Substitutions in a nanobody designed against a bacterial VOC domain

The target was a VOC domain-containing protein from Pseudomonadota, of which the sequence used may represent a single domain. Its site spanned several strands bearing aromatic and charged side chains, together with neighbouring loops that included a short stretch of proline and glycine.

Target sequence: MKIDYIEFSSPELAATKDFFAQAFGWTFNDYGPEYQELADAGVSGGIASGPLAPPLVILKTDDLEAALEKIRAAGAEITKTIFDFPGGRRFEFREPGGTEMAVWSER

Starting nanobody (VHH): QVQLAESGGGLVQPGGSLRLSCSASGGDGTERYAGWYRQAPGKQRELVASIHLMRENGTNYADSVKGRFTISRDNVEKRVYLEMNNLKPEDTAVYYCNARFGGSEYWGQGTQVTVSS

Backbone model:
Amino acid sequence: MKIDYIEFSSPELAATKDFFAQAFGWTFNDYGPEYQELADAGVSGGIASGPLAPPLVILKTDDLEAALEKIRAAGAEITKTIFDFPGGRRFEFREPGGTEMAVWSER
Amino acid sequence: QVQLAESGGGLVQPGGSLRLSCSASGGDGTERYAGWYRQAPGKQRELVASIHLMRENGTNYADSVKGRFTISRDNVEKRVYLEMNNLKPEDTAVYYCNARFGGSEYWGQGTQVTVSS
């Protein structure tokens, strides 16, 4: 199970995008005022308009239920149970040290 | 090398329905965006519908098709669909599948949709 996607949350999306473009030379695919996708940043990701929060690291698995049970058995709290979204399904968790993350699958 | 292929176009009467399908070959698991565009004769290519695979509310529609068209993706077969209902003569166009893999944009060859009596 590996890091697949990084999602930034910014209350000032345009400013965040402009900073990443100016400072790092990143490019973006435009999905309107609420979302920008990273196009050339070395990892897949996006900037969502939203409250200030740590970047969300999203892992990918072929078996979402097995990943959930493994992560729970390792001592994580499931903070959002499995839900559907356009690319598949996802859940969210907090590991014992306090880091919040997500896991997604295409099925 | 990613290649996109559309199918499901054809001739239909006003009020009819069609389902377009787009398949990708050569993908590497980096697809995050897919869309349908259309181009009528003498007009610019325009967005019809799009789906961002990583967003919970990742679908978007042109105003002219809202409530009539639905974009979806079969995540097992990696196919993107456009369900077109209540078709109108104004929907007549070549429809193109569009997708992004690893930040690179790809286009299909297009499929003709003709809405006529």
């Amino acid at each position: 199970m590996k890091i697949d996607y990084i999602e930034f949350s910014s209350p000032e999306l345009a400013a965040t995008k402009d900073f990443f473009a100016q400072a790092f030379g990143w490019t973006f695919n435009d999905y309107g005022p609420e979302y920008q996708e990273l196009a050339d940043a070395g990892v897949s990701g996006g900037i969502a308009s939203g409250p200030l929060a740590p970047p969300l690291v999203i892992l990918k698995t072929d078996d979402l239920e097995a990943a959930l049970e493994k992560i729970r058995a390792a001592g994580a709290e499931i903070t959002k149970t499995i839900f559907d979204f356009p690319g598949g399904r996802r859940f969210e968790f907090r590991e014992p040290g306090g880091t919040e993350m997500a896991v997604w699958s295409e099925r | 090398q990613v290649q996109l292929a559309e199918s499901g176009g054809g001739l239909v009467q006003p009020g009819g329905s069609l389902r377009l399908s787009c398949s990708a070959s050569g993908g590497d698991g980096t697809e995050r965006y897919a869309g349908w565009y259309r181009q009528a004769p003498g007009k610019q290519r325009e967005l019809v519908a799009s789906i961002h695979l990583m967003r919970e509310n990742g679908t978007n529609y042109a105003d002219s098709v809202k409530g009539r068209f639905t974009i979806s993706r079969d995540n097992v077969e990696k196919r993107v669909y456009l369900e077109m209902n209540n078709l109108k003569p104004e929907d007549t166009a070549v429809y193109y599948c569009n997708a992004r893999f690893g930040g690179s944009e790809y286009w299909g060859q297009g499929t003709q949709v003709t809405v006529s009596s």

No binding was measured, and every structure and outcome described here was computed. Residues are numbered sequentially along each chain, not by an antibody scheme. Each step applied substitutions to the parent, the best binder up to that point.

In the first step, I51V+L53M probably left predicted binding about as tight as before. In CDR2, Val51 lay against target Pro86 as isoleucine had, and Met53 kept both the packing and the backbone hydrogen bond with target Gly87. A bond between main chains can survive a change of side chain, which may explain the tolerance. The parent was retained.

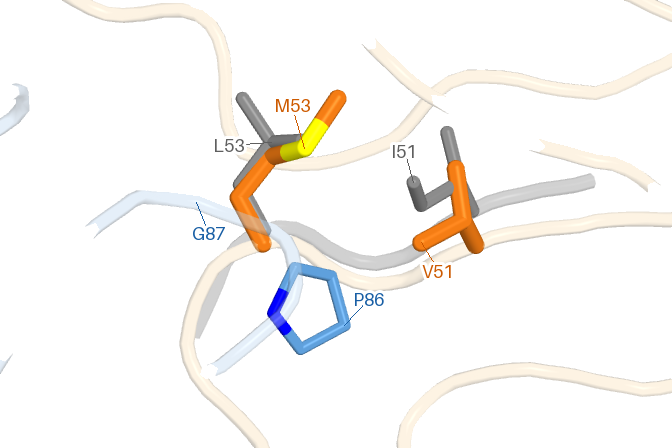
I51V+L53M beside target Pro86 and Gly87, with old side chains in gray, new ones in orange and target residues in blue. These views use one predicted model apiece and draw its polar contacts as dashes; the text follows the consensus of the predictions, so the two can differ.

Carrying L53I+R55N, the binder was predicted to bind much like the parent, which stayed in place. Ile53 preserved the interactions with target Gly87 and also reached Pro86, while Asn55, also in CDR2, rested on target Tyr35 as arginine had. Elsewhere, binder Arg100 lost its hydrogen bond to target Tyr31.

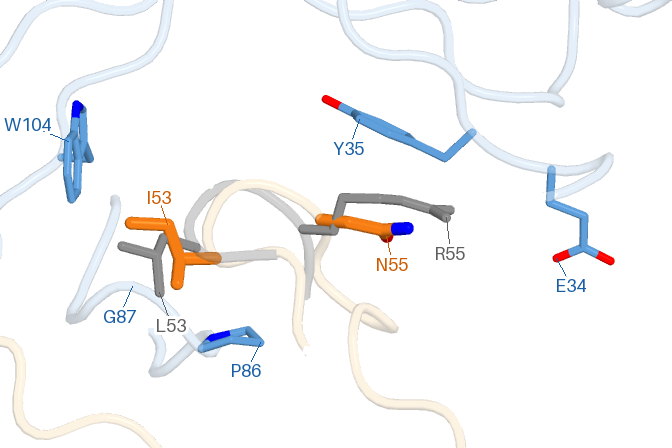
L53I+R55N with target Tyr35, Pro86 and Gly87.

Y33N was a predicted gain for binding. The CDR1 tyrosine had only packed against target Tyr31, whereas asparagine kept that contact and hydrogen-bonded to target Tyr31 and Glu37. Binder His52 also came against target Tyr5, although binder Arg100 lost its bond to target Tyr31. A small amide, able to donate and accept hydrogen bonds, appeared to suit these polar groups better than a bulky ring. This variant became the parent.

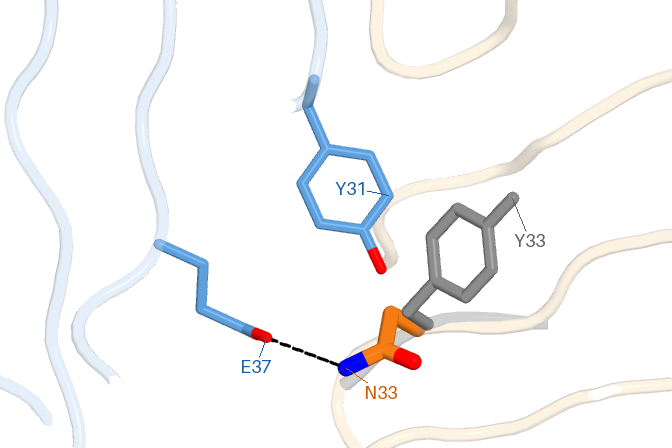
Y33N with target Tyr31 and Glu37.

Predicted affinity for the G58L variant stayed about the same, and it was not adopted. Leucine gave this CDR2 position, where glycine had only grazed target Pro86, packing against target Tyr31 and Tyr35, and binder Arg32 gained bonds to target Asp4 and Ser44. However, binder Asn33 lost its hold on target Tyr31, and binder His52 its bond to target Glu37. These changes may have cancelled out.

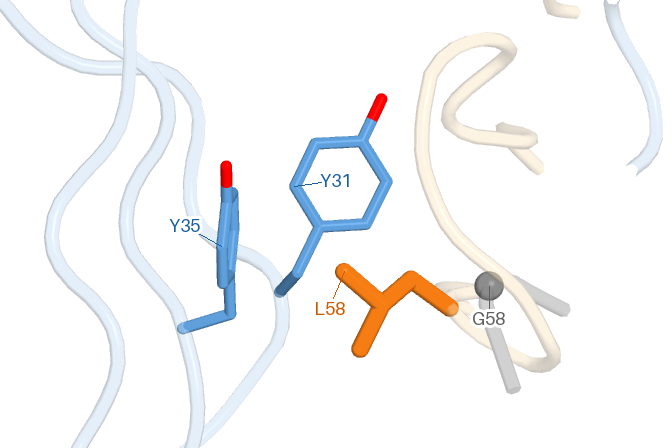
G58L with target Tyr31 and Tyr35.

The R32N+N33H form was predicted to grip the target far less tightly and was discarded. In the parent's CDR1, Arg32 formed a salt bridge with target Asp4 and packed against Tyr5, beside the hydrogen-bonding Asn33. The variant could not be placed reliably on the target, so its contacts were unknown, but a short, neutral asparagine could not have reproduced the salt bridge.

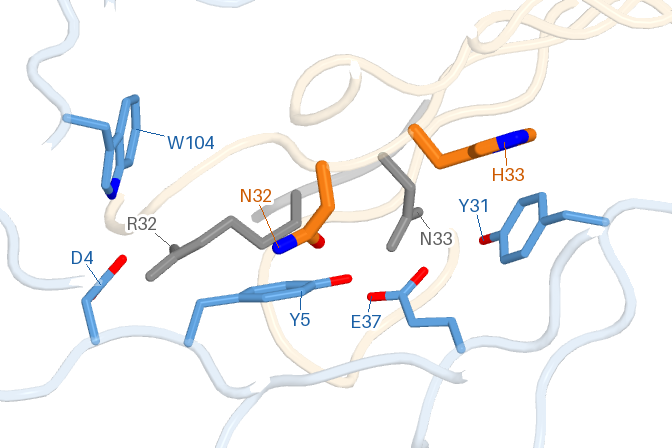
R32N+N33H with target Asp4, Tyr5, Tyr31 and Glu37.

With R32N+R55P, predicted binding worsened sharply, and the parent stood. Again no dependable complex emerged. Besides removing the charge facing target Asp4, the pair replaced the arginine lying on target Tyr35 with proline, which restricts the backbone and might have distorted CDR2.

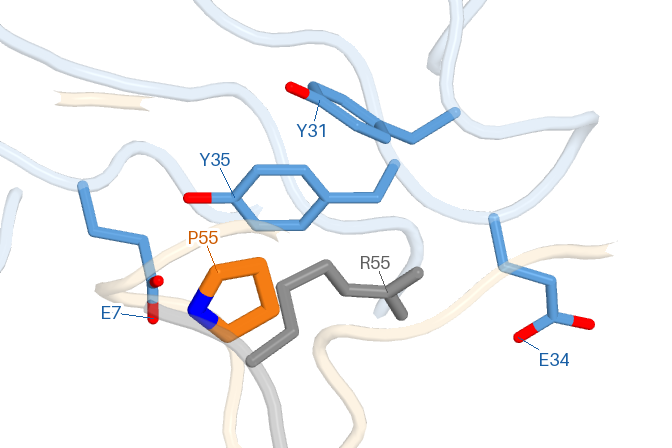
R55P with target Glu7, Tyr31, Glu34 and Tyr35.

R32N+L53P probably left the binder far weaker, according to the prediction, and was set aside. Its position on the target was unresolved. Binder Leu53 had packed against target Pro86 and Gly87 and bonded to the Gly87 backbone, an arrangement that proline, lacking an amide hydrogen, could disturb. The shared R32N made it a suspect in this and the preceding two steps, although it was never tested alone.

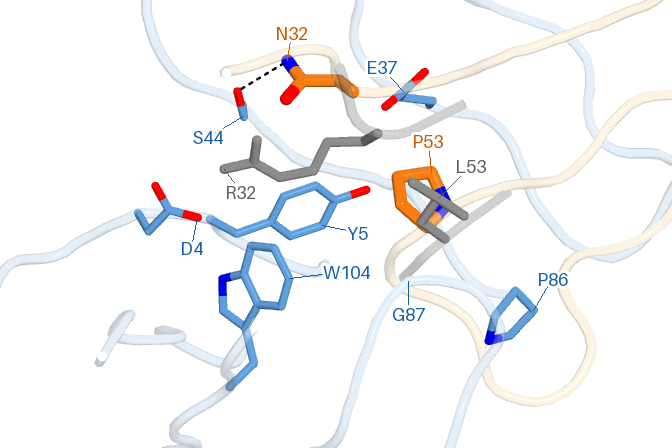
R32N+L53P with target Asp4, Tyr5, Pro86 and Gly87.

Carrying R100E+G103D, the binder was expected to bind worse than the parent and was not kept. In CDR3, Arg100 had lain against target Asn29, and Gly103 had only skimmed target Ala39 and Asp40. No trustworthy binding geometry was obtained, but new carboxylates near target Glu37 and Asp40 could plausibly have been repelled.

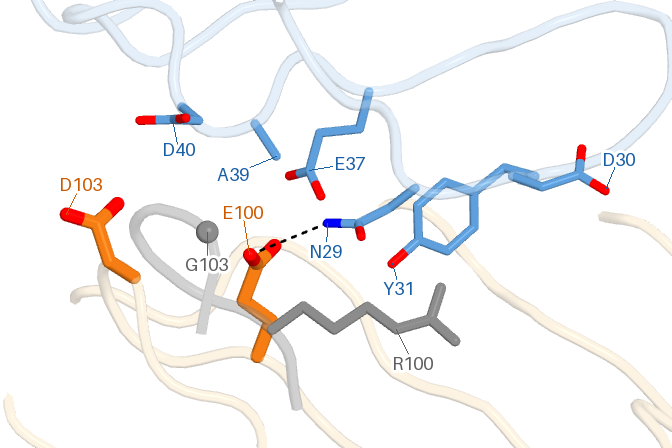
R100E+G103D with target Asn29, Glu37, Ala39 and Asp40.

R32K+R100S was a predicted loss for binding, so the parent remained. It removed the arginines that met target Asp4, Tyr5 and Asn29, and the resulting complex was too uncertain to interpret. Lysine retains the charge but not arginine's flat, multiply bonding tip, while serine has neither charge nor reach. Either could have mattered.

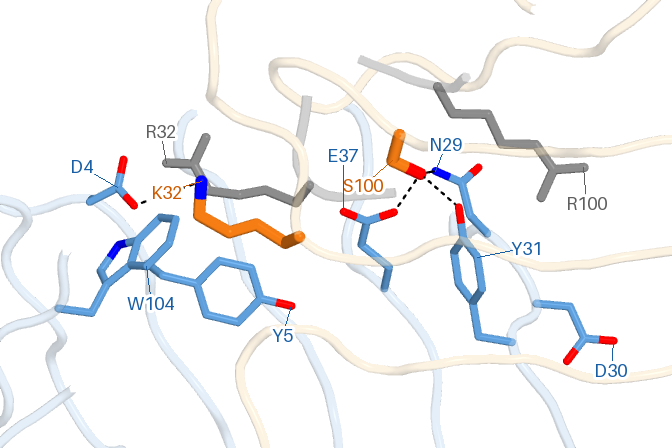
R32K+R100S with target Asp4, Tyr5, Asn29 and Glu37.

Predicted affinity for the R32H+G103P variant went down, and it was dropped. Binder His32 still packed against target Tyr5 but offered Asp4 a hydrogen bond in place of a salt bridge, while binder Pro103 only brushed target Ser44. Binder Thr30 gained contacts with target Lys60 and Trp104, but binder Glu56 lost its salt bridge to target Lys80, and packing at target Pro86 and Asn29 diminished. The lost charge pairs offered a possible explanation.

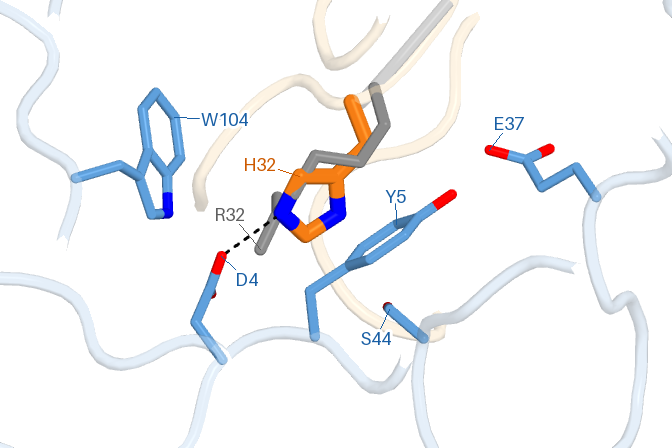
R32H with target Asp4, Tyr5 and Ser44.

The E31Q+H52A form was predicted to grip the target far more tightly and became the parent. Position 31 of CDR1 made no stable contact before or after. In CDR2, His52 had touched target Tyr5, Tyr31, Tyr35 and Glu37, hydrogen-bonding to the last, whereas alanine touched only Tyr31 and Tyr35. Binder Asn33 also lost its bond to target Glu37, but binder Thr30 engaged target Lys60 and Trp104, binder Arg32 bonded to target Ser44, and binder Arg100 now formed a salt bridge with target Glu37. A smaller residue may have let the surfaces settle together, and removing a negative charge may have helped near an acidic site; the contributions were not separated.

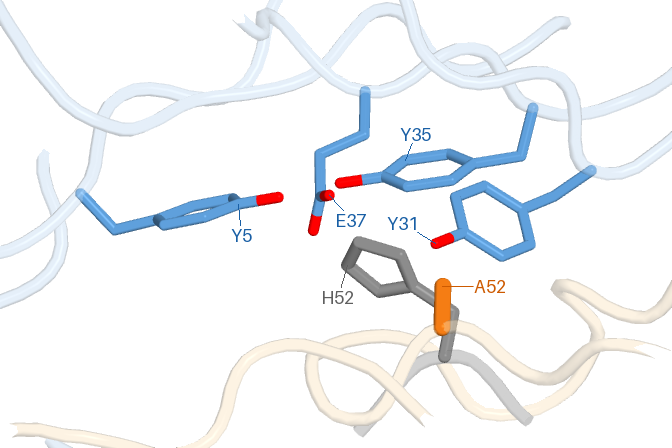
H52A with target Tyr5, Tyr31, Tyr35 and Glu37.

For G58N+R100Y, modelled binding worsened, and the parent was unchanged. Binder Asn58 packed against target Tyr35 and binder Tyr100 against target Asn29 and Ala39, but the salt bridge to target Glu37 was gone. Framework Arg73 and Asn75 also lost hydrogen bonds to the target backbone at Pro86 and Gly88. The added packing apparently did not repay these polar losses.

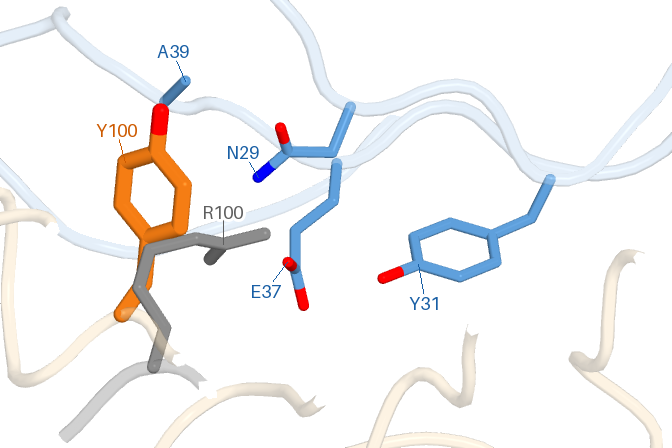
R100Y with target Asn29, Tyr31, Glu37 and Ala39.

N33M+G58K probably left the binder less tightly bound in the model, and was not carried forward. Binder Lys58 lay against target Tyr31 and Tyr35 and formed a salt bridge with Glu34. Binder Met33, however, lacked asparagine's hydrogen bond and scarcely reached target Tyr31, while binder Ala52 lost contact with target Tyr35. A new charge pair thus did not guarantee a better predicted interface.

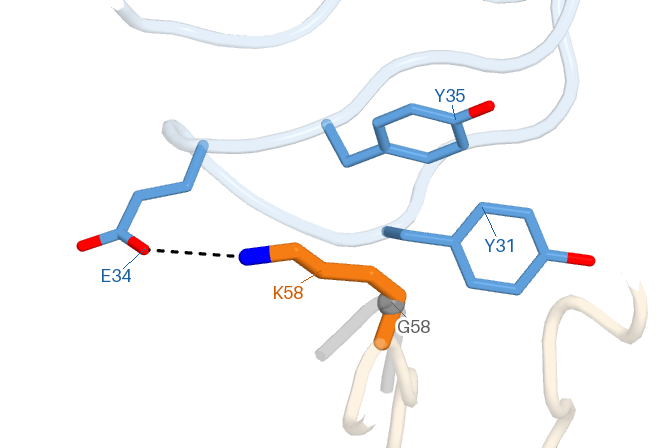
G58K with target Tyr31, Glu34 and Tyr35.

Carrying R55T+G103K, the binder was predicted to bind far better than the parent, which it replaced. Binder Thr55 kept the packing against target Tyr35 but gave up the salt bridge that arginine had by then formed with target Glu7. Binder Lys103, like the glycine before it, made no lasting contact. Framework Asn75 gained a hydrogen bond to target Asp84, while binder Arg32 and Leu53 lost a bond to target Ser44 and packing on target Gly87, respectively. These contacts did not explain so large a gain, and neither substitution could be credited alone.

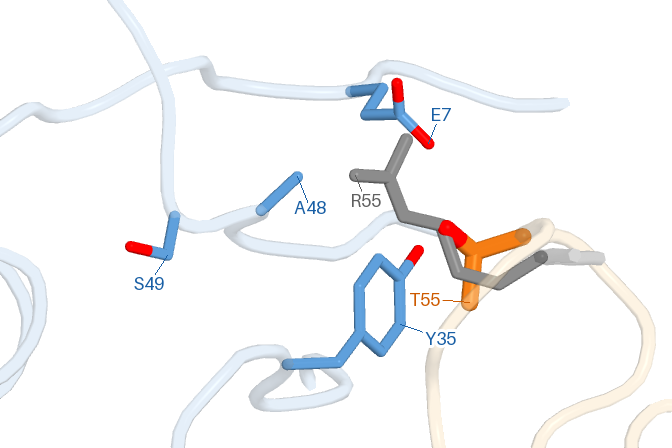
R55T with target Glu7 and Tyr35.

G29E+T55L was a loss for predicted binding and was rejected. Position 29 of CDR1 remained without stable contacts, and binder Leu55 lay on target Tyr35 as threonine had. Binder Asn33 regained its bond to target Glu37, but binder Thr59 lost its backbone hydrogen bond with target Tyr31, and framework Asn60 its packing on target Asp30. Either leucine's bulk or the added negative charge might have been responsible.

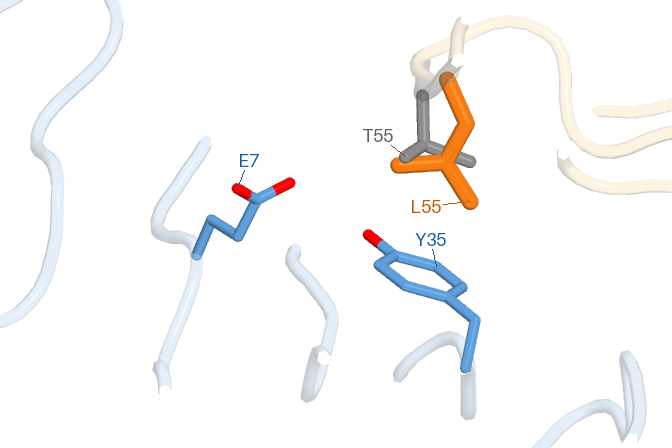
T55L with target Glu7 and Tyr35.

Predicted affinity for the N33F+A52E variant fell steeply, leaving the parent in place. Binder Phe33 packed against target Tyr31 without hydrogen-bonding to it, and binder Glu52 touched that tyrosine but no longer target Tyr35. Despite extra contacts from binder Arg32, binder Ser50, Thr59 and Asn60 lost interactions with target Asp30 and Tyr31. Larger side chains may have crowded this strand, with the carboxylate also poorly suited to acidic surroundings.

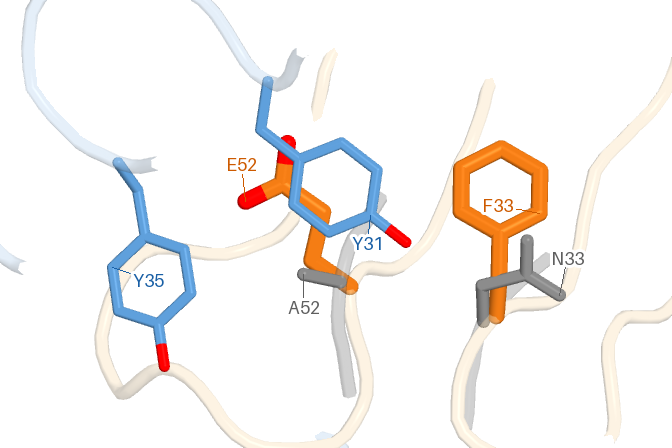
N33F+A52E with target Tyr31 and Tyr35.

The E56V form was expected to grip the target about as tightly as the parent, and was not taken up. The CDR2 glutamate had paired with target Lys80 and packed against Phe83, whereas valine only grazed target Phe83, Phe85 and Pro86. That salt bridge therefore seemed dispensable, perhaps because pairing charges barely repays the cost of stripping away their water.

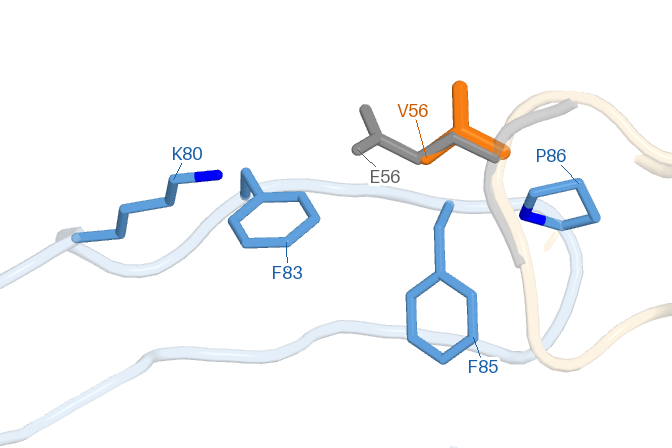
E56V with target Lys80, Phe83, Phe85 and Pro86.

With T55V, predicted binding held, and threonine was kept. Valine, similar in shape but without the hydroxyl, also packed against target Tyr35. Binder Asn33 gained a bond to target Glu37 as binder Thr59 lost its backbone bond to target Tyr31. The hydroxyl appeared unnecessary, and the loss at binder Thr59, also seen with G29E+T55L, was not always costly.

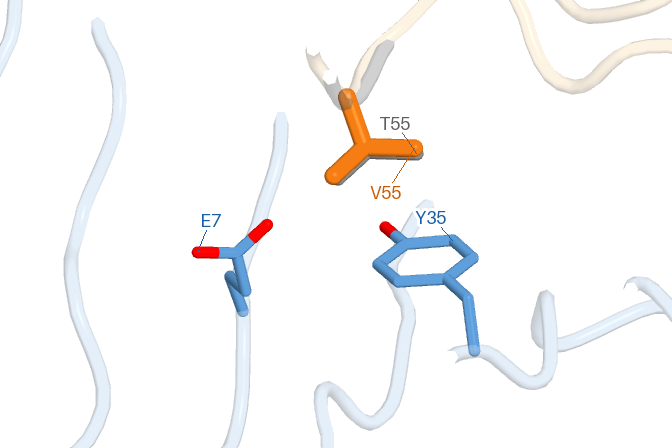
T55V with target Glu7 and Tyr35.

G58I probably left the binder with lower predicted affinity, and the parent was retained. Isoleucine packed against target Tyr31 and Tyr35, which glycine had hardly reached, but binder Asn33 and Ser50 lost their packing on the former and binder Ala52 on the latter. As with leucine earlier, filling this position seemed to displace existing contacts, here at a net cost.

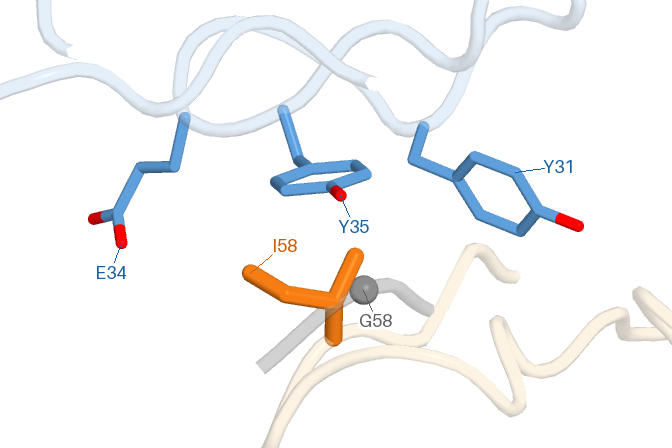
G58I with target Tyr31, Glu34 and Tyr35.

The best design overall carried E31Q+Y33N+H52A+R55T+G103K. It was predicted to bind far better than the starting nanobody, with a confidently modelled interface.

Final sequence: QVQLAESGGGLVQPGGSLRLSCSASGGDGTQRNAGWYRQAPGKQRELVASIALMTENGTNYADSVKGRFTISRDNVEKRVYLEMNNLKPEDTAVYYCNARFGKSEYWGQGTQVTVSS

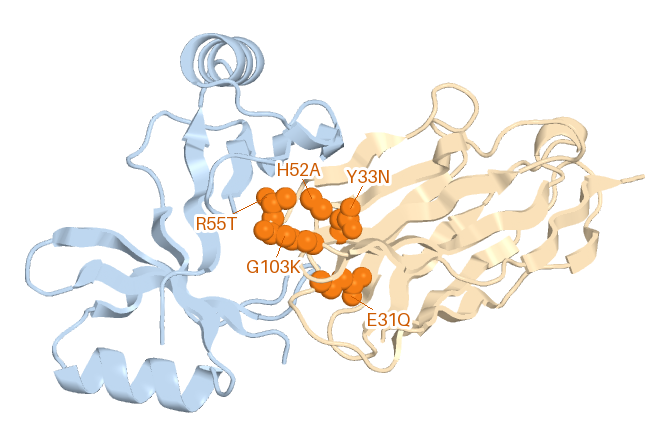
The whole final complex, with the target in pale blue, the binder in pale orange and side chains that differ from the start as orange spheres.

Taken together, the predictions favored compact side chains around target Tyr31 and Tyr35: a hydrogen-bonding asparagine at binder position 33, alanine at 52, threonine or valine at 55, and glycine at 58. They also favored arginines at binder positions 32 and 100, opposite target Asp4 and Glu37. Every variant replacing either fared worse, although each carried another substitution. Binder Ile51 and Leu53, which tolerated similar hydrophobic residues, met the target's Pro86 and Gly87, supported by backbone hydrogen bonds to that loop from framework Arg73 and Asn75. Binder Thr30 and Met54 covered target Trp104, and binder Thr59 and Asn60 bonded to the target backbone at Tyr31 and Asp30, though these positions were not varied. The salt bridges to target Lys80 and Glu7 appeared optional. The predictions argued against bulk at binder positions 33 and 52, against filling position 58 merely to add contacts and, more tentatively because these came only in pairs of substitutions, against loop prolines and new negative charges facing this acidic site.